Q: What is the target, and where does the binder sit on it?

A: It is a DUF6894 domain-containing protein from Sphingomonadaceae. The site combines a partly hydrophobic helical surface, neighboring strands, and loops rich in acidic residues.

Q: The target sequence is: MARYFFNTADNRHEPDSEGTELADHAAARKHAIIFAGQIMHGEPAVLWDGRDFVVDVTNERGLMLFRLTAYVTNAPAGGDTK

The starting design, a 77-residue minibinder, is: SYPRRVVRRLQARARDLVRQAREALGDKARIRELYRELVAAAEAALEKVKLDDEAVEEVQMADMLARWLIRKVLRDS

Predicted complex (target, then binder):
Amino acid sequence: MARYFFNTADNRHEPDSEGTELADHAAARKHAIIFAGQIMHGEPAVLWDGRDFVVDVTNERGLMLFRLTAYVTNAPAGGDTK
Amino acid sequence: SYPRRVVRRLQARARDLVRQAREALGDKARIRELYRELVAAAEAALEKVKLDDEAVEEVQMADMLARWLIRKVLRDS
């Protein structure tokens, strides 16, 4: 068991002050994916404001363990950027 | 089942706390209180279902999402 902190960023940083007790890093990776999916499902603007959506998972000492990044790249709209 | 009822009860409580935070109209002290209620409710639920891995995961995910939503309300207020 260890405590993991799921810090997010879209247009502003949102630190996780409480954290979540999880069995290991594999559990933290799974939770990060589910958490990011739930946020994008309920708050899709996190991707459509032209900024990346980031989940930084850290330990109790603030060491970054991994980062999940989601972003959208729009295709040109038929060259109407003329 | 008992673990399923605990999960559903926490999920409902978490949704209600988020709703109240949104309705608090920028009252930061109230929003922080709602956040602490969520943390306490999730810890109590986890203790009740601690031997059921699937229920633990469902409580943790509801808690994580609700905490994120309340923190966003607090930051935006």
């Amino acid at each position: 068991m260890a405590r993991y902190f799921f810090n997010t960023a879209d247009n502003r940083h949102e630190p996780d002050s409480e954290g979540t007790e999880l069995a290991d890093h594999a559990a933290a990776r799974k939770h990060a994916i589910i958490f990011a999916g739930q946020i994008m499902h309920g708050e899709p603007a996190v991707l459509w404001d032209g900024r990346d959506f980031v989940v930084d998972v850290t330990n109790e000492r603030g060491l970054m363990l991994f980062r999940l990044t989601a972003y959208v790249t729009n295709a040109p709209a038929g060259g109407d950027t003329k | 089942s008992y673990p399923r009822r605990v999960v559903r009860r926490l999920q409902a409580r978490a949704r209600d706390l988020v709703r109240q935070a949104r309705e608090a109209l920028g009252d930061k002290a109230r929003i922080r209180e709602l956040y602490r209620e969520l943390v306490a409710a999730a810890e109590a639920a986890l203790e009740k279902v601690k031997l059921d891995d699937e229920a633990v995961e469902e409580v943790q995910m509801a808690d994580m999402l609700a905490r994120w939503l309340i923190r966003k309300v607090l930051r935006d207020s």

How do they meet, and how are variants judged?

A: The binder's third helix makes most of the contacts, running from target K30 and H31 past F35 and I39 to the loop around E14. All structures and binding changes here are computed by structure prediction, not measured. Each variant is a mutation of the binder, compared with the baseline, the best design so far.

Q: Does the R67P variant, in helix 3, outperform the starting design at binding?

A: No, it is predicted to underperform badly. R67 rests against target E18, whereas the proline variant has no reliable bound arrangement. Proline lacks the backbone hydrogen that a helix needs, so it probably distorts the main binding helix as well as removing that contact.

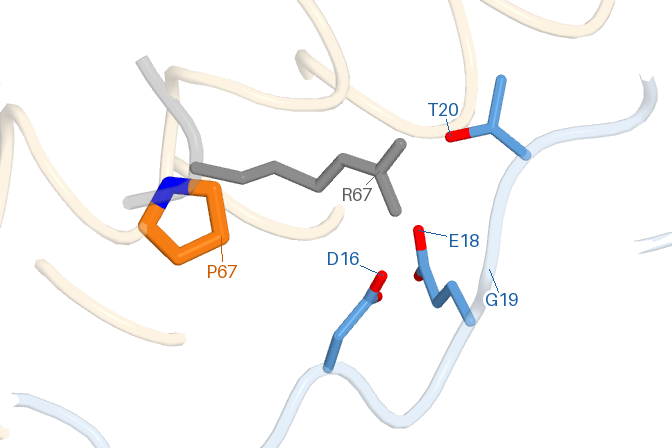
R67P near target D16, E18, G19 and T20, with the old side chain gray, the new one orange and target residues blue. Only one of the repeated predictions is pictured each time, with dashes for its possible hydrogen bonds; a bond that most other predictions lack is treated as absent in the text.

Q: Does binding get worse or better with K72N, farther along that helix?

A: Much worse, most likely. K72 only grazes target E43, yet with asparagine the binder cannot be placed with confidence. The contacts don't explain this; losing positive charge near an acidic surface, or weakening the helix, might.

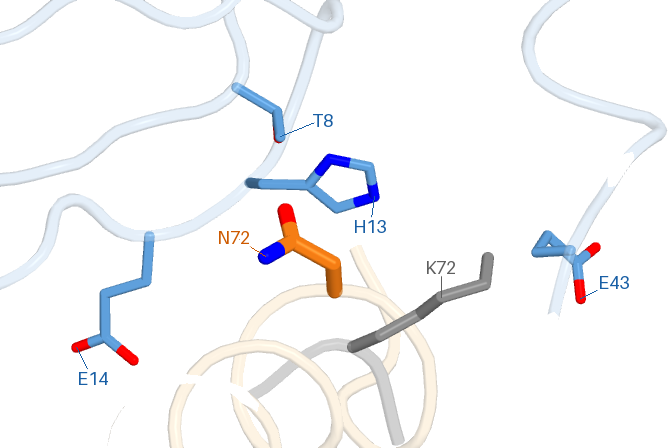
K72N with target T8, H13, E14 and E43.

Q: Is the neighboring mutation R71H harmful or helpful to the complex?

A: Harmful, by prediction. R71 lies against target E14 and forms a salt bridge with it. Histidine, shorter and mostly uncharged, hardly reaches that glutamate, which plausibly accounts for the loss. Binder R75 also stops packing against target R12.

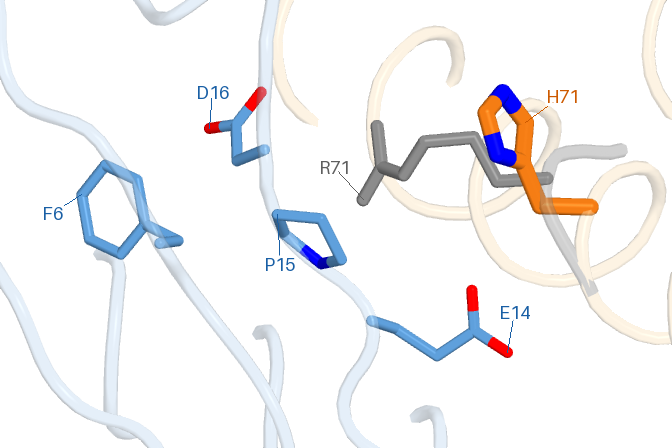
R71H with target F6, E14, P15 and D16.

Q: In which direction does Y35H, in helix 2, shift affinity?

A: Sharply downward, the prediction says. Y35 only brushes target S17 and E18, but histidine leaves the binder's placement uncertain. Such light contacts don't account for the drop. The tyrosine may help support the binder's own fold.

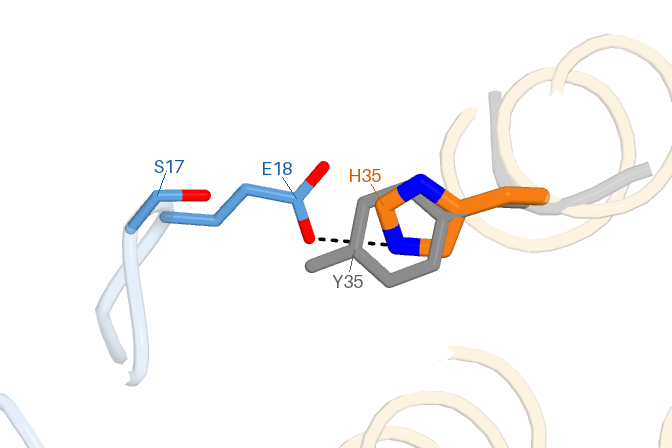
Y35H beside target S17 and E18.

Q: What is the net effect of M61A, in helix 3?

A: A net loss in predicted binding. M61 nestles among target H31, I34 and F35, while alanine touches only Q38, probably leaving that hydrophobic patch unfilled. Other contacts rearrange too: binder Y35 gains a hydrogen bond to target D16, but binder Q60 loses its hold on target T20 and E21.

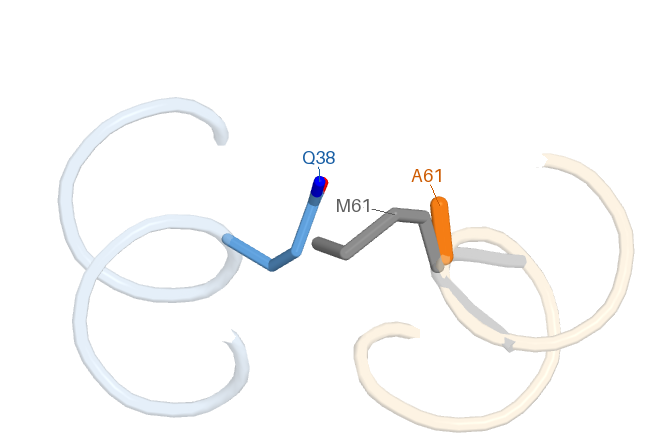
M61A near target Q38, with the old binder laid onto the new pose.

Q: Does E43K, in the binder's helix 2, outperform the baseline?

A: Yes, by a wide predicted margin, and it becomes the new baseline. Neither glutamate nor lysine here makes a lasting target contact, so direct contacts offer no explanation. Swapping a negative charge for a positive one may improve long-range attraction to the acidic site.

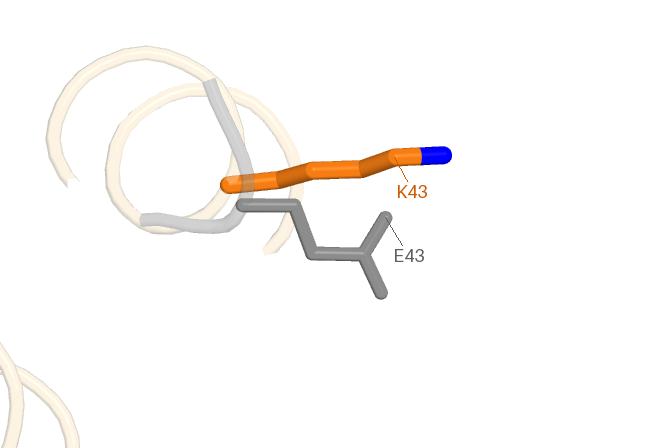
Binder mutation E43K, with no target residue close enough to be drawn.

Q: With E43K in place, does W68V in helix 3 make binding worse or better?

A: Far worse, most likely. W68 hydrogen-bonds to target T8 and spreads across F35, I39 and E43. With valine, no dependable complex emerges. Its short, branched side chain cannot form that hydrogen bond and presumably falls short of the surface.

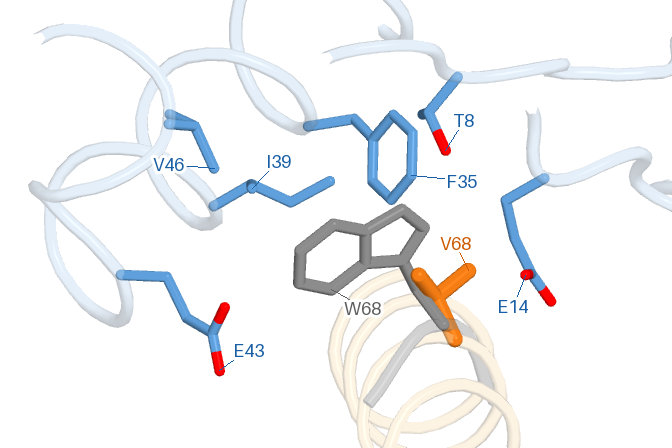
W68V with target T8, E14, F35, I39, E43 and V46.

Q: Does M61Q harm or help the complex?

A: It is predicted to harm it. Glutamine keeps methionine's contacts with target H31 and I34 but loses F35, and binder Q60 loses a hydrogen bond to H31. Together with the alanine variant, this suggests that position 61 needs both length and nonpolar character.

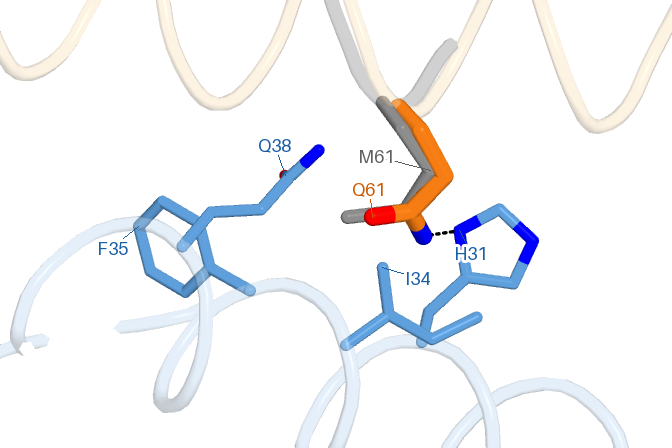
M61Q with target H31, I34, F35 and Q38.

Q: Which way does E57F, early in helix 3, move affinity?

A: Upward; predicted affinity rises, and the baseline becomes E43K+E57F. Glutamate forms a salt bridge with target K30, whereas phenylalanine lies across K30, H31 and I34. An uncharged residue may suit this partly hydrophobic edge better, since shielding a charge from water can cost more than a salt bridge repays.

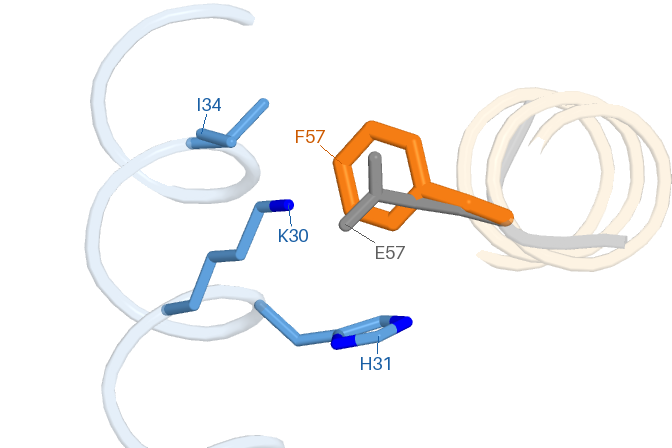
E57F beside target K30, H31 and I34.

Q: What is the net effect of following that with F57M?

A: Essentially none on predicted binding, so F57 stays. Methionine covers the same target residues, K30, H31 and I34, which suggests that an aromatic ring is not required.

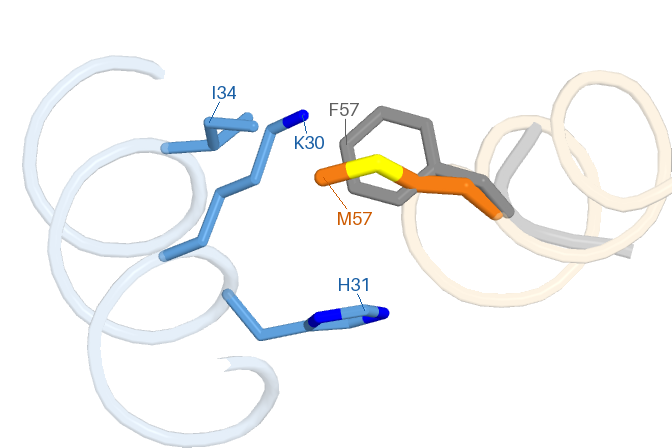
F57M beside target K30, H31 and I34.

Q: Does F57K outperform the baseline?

A: No, its predicted binding is far weaker. Lysine gives up phenylalanine's packing and only skims target H31, while binder Q60 and R67 lose hydrogen bonds to target H31 and G19, respectively. Repulsion from target K30 is a plausible cause, so the value of positive charge seems to depend on where it sits.

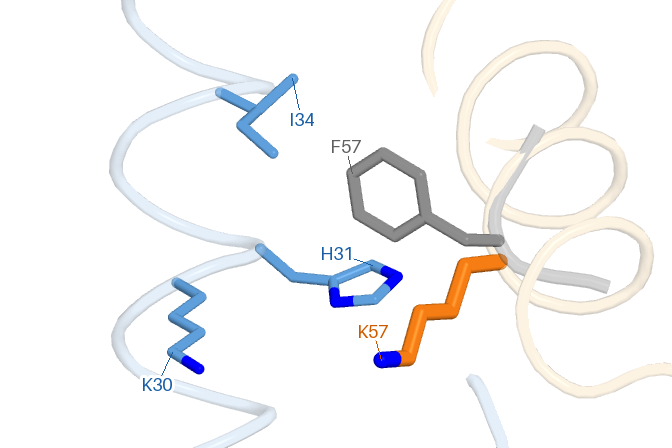
F57K beside target K30, H31 and I34.

Q: Is binding worse or better with Q60E, a helical turn along?

A: Much worse, in the prediction. Q60 sits against target T20 and hydrogen-bonds to H31 and the backbone of E21. Glutamate keeps only faint contact with T20 and H31. Although similar in shape, it lacks glutamine's hydrogen bond donor and brings negative charge toward an acidic region, and either could hurt.

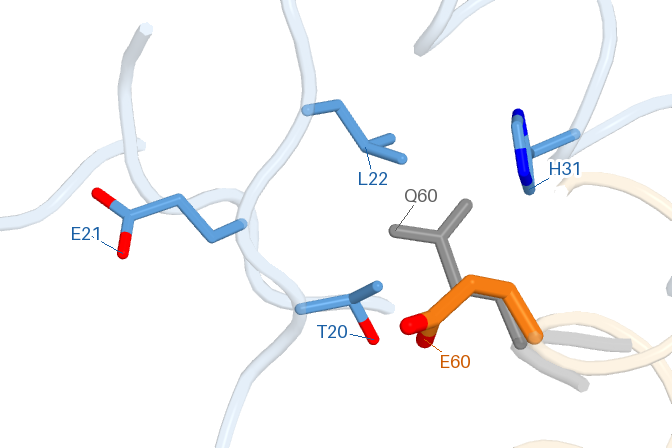
Q60E with target T20, E21, L22 and H31.

Q: Is W68H harmful or helpful?

A: Neither; it is predicted to be roughly neutral and is not carried forward. Histidine keeps the hydrogen bond to target T8 and the packing against T8, F35 and I39. It loses contact with target E43, which gains a salt bridge to binder K72. A smaller ring seems adequate if it still bonds to T8.

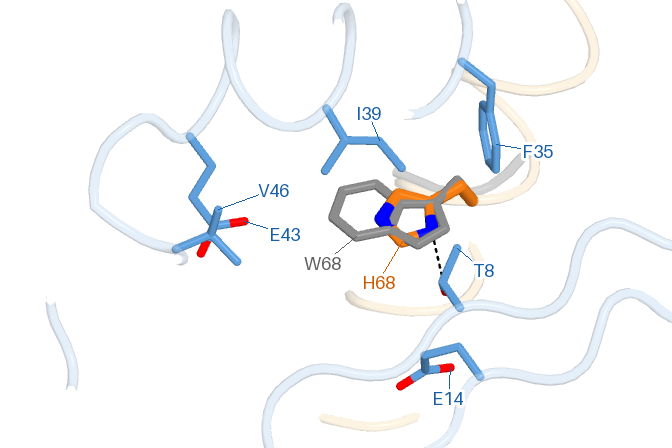
W68H with target T8, E14, F35, I39, E43 and V46.

Q: In which direction does M64E, in the middle of helix 3, shift affinity?

A: Neither direction; expected affinity is about unchanged, and M64 stays. Methionine contacts target F6, H31 and F35. Glutamate retains those and adds hydrogen bonds to T20 and H31, while binder Q60 loses its own bond to H31. The new bonds may just offset that loss and the cost of burying a charge.

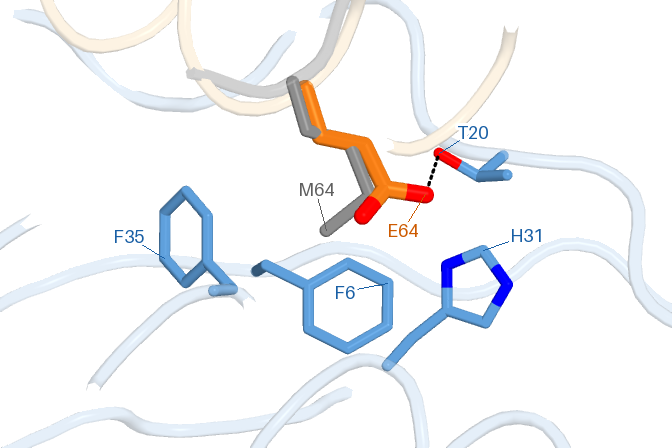
M64E with target F6, T20, H31 and F35.

Q: What is the net effect of V39H, in helix 2?

A: A net loss in modelled binding. Both residues lean on target E18, and histidine adds a hydrogen bond to it. However, binder Y35 loses its packing against E18, and binder R67 its bond to the target's G19 backbone. The bulkier ring may displace neighbors whose contacts are worth more.

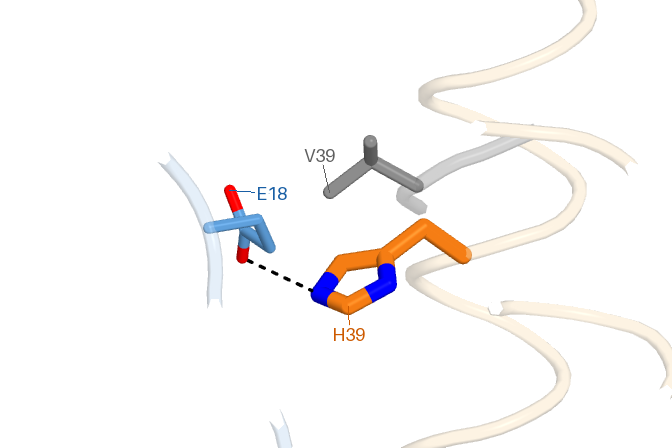
V39H beside target E18.

Q: Does W68R outperform the baseline?

A: Yes, it is predicted to, making E43K+E57F+W68R the baseline. Arginine keeps the hydrogen bond to target T8 and the contact with I39, gives up F35, and forms a salt bridge with target E43. Binder L65 now meets F35, and binder Y35 bonds to target S17. A long chain with a charged tip seems well suited to this boundary between hydrophobic and acidic surface.

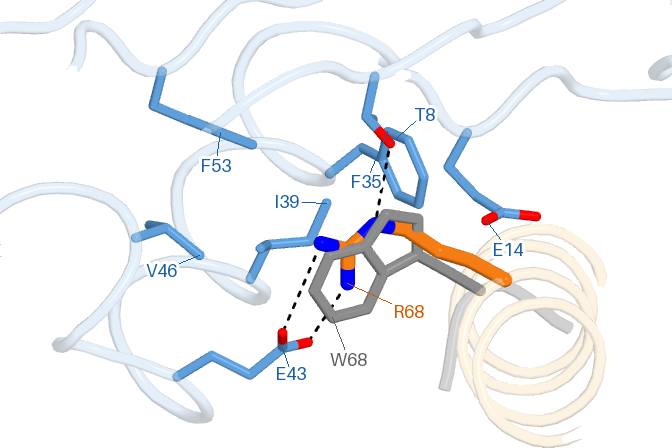
W68R with target T8, E14, F35, I39, E43, V46 and F53.

Q: Does binding get worse or better with R67L?

A: Far worse, most likely. In this baseline, R67 forms a salt bridge with target D16, rests on E18, and hydrogen-bonds to T20 and the G19 backbone. Leucine retains only the E18 contact. Because leucine suits helices, the drop points to the lost polar interactions.

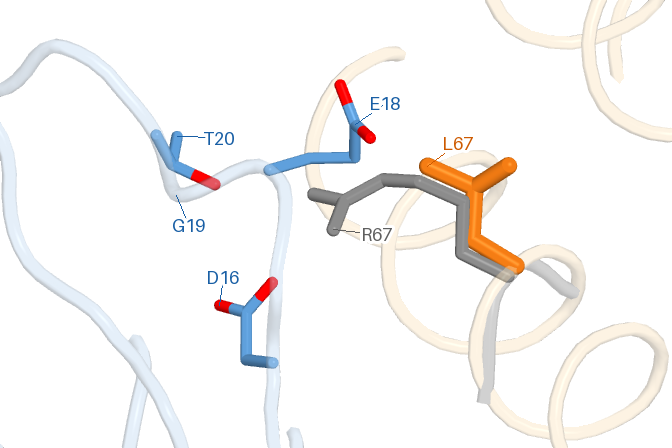
R67L with target D16, E18, G19 and T20.

Q: Is F57A harmful or helpful to the complex?

A: Neither; predicted binding is about the same, and F57 stays. Alanine scarcely reaches target H31 and loses K30 and I34, so the ring's packing appears dispensable here. The earlier gain from E57F may therefore owe more to removing glutamate than to adding phenylalanine.

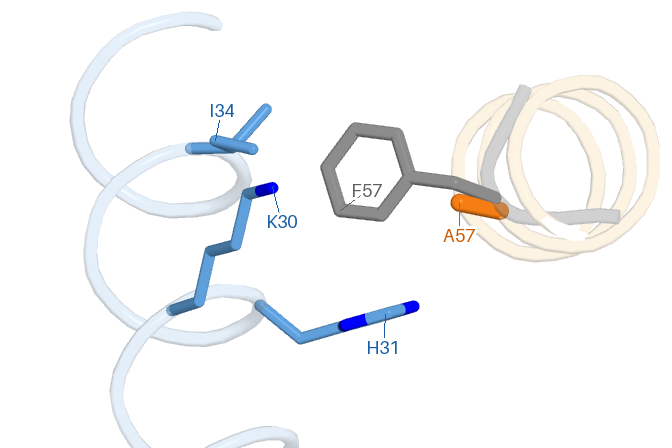
F57A beside target K30, H31 and I34.

Q: Which design is best overall?

A: E43K+E57F+W68R, which has a confidently modelled interface and is predicted to bind far better than the start. Its sequence is: SYPRRVVRRLQARARDLVRQAREALGDKARIRELYRELVAAAKAALEKVKLDDEAVFEVQMADMLARRLIRKVLRDS

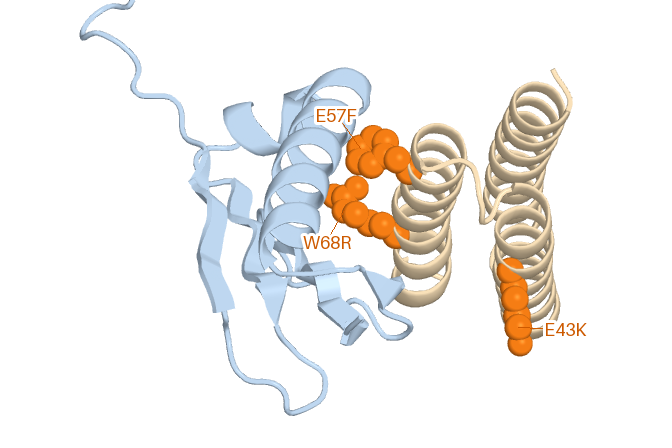
The whole final complex, with the target pale blue, the binder pale orange and the side chains of E43K+E57F+W68R as orange spheres.

Q: What does this target want from a binder?

A: The predictions favor an unbroken helix 3 that is nonpolar where it meets target I34 and F35, and positive where it faces the acidic loops. On the binder, that means methionine at 61, glutamine at 60 for its hydrogen bonds, and arginine at 67 and 71. Position 68 favors a side chain that can hydrogen-bond to target T8, with arginine, which also pairs with target E43, the best of those tried. Binder Y35, K43 and K72 are favored too, for reasons the contacts leave unclear.

There is more freedom at 57, where uncharged phenylalanine, methionine and alanine fare alike, and at 64, which accepts methionine or glutamate. The predictions argue against glutamate or lysine at 57, an acid at 60, a small or polar residue at 61, proline or leucine at 67, valine at 68, asparagine at 72, and histidine at 35, 39 or 71.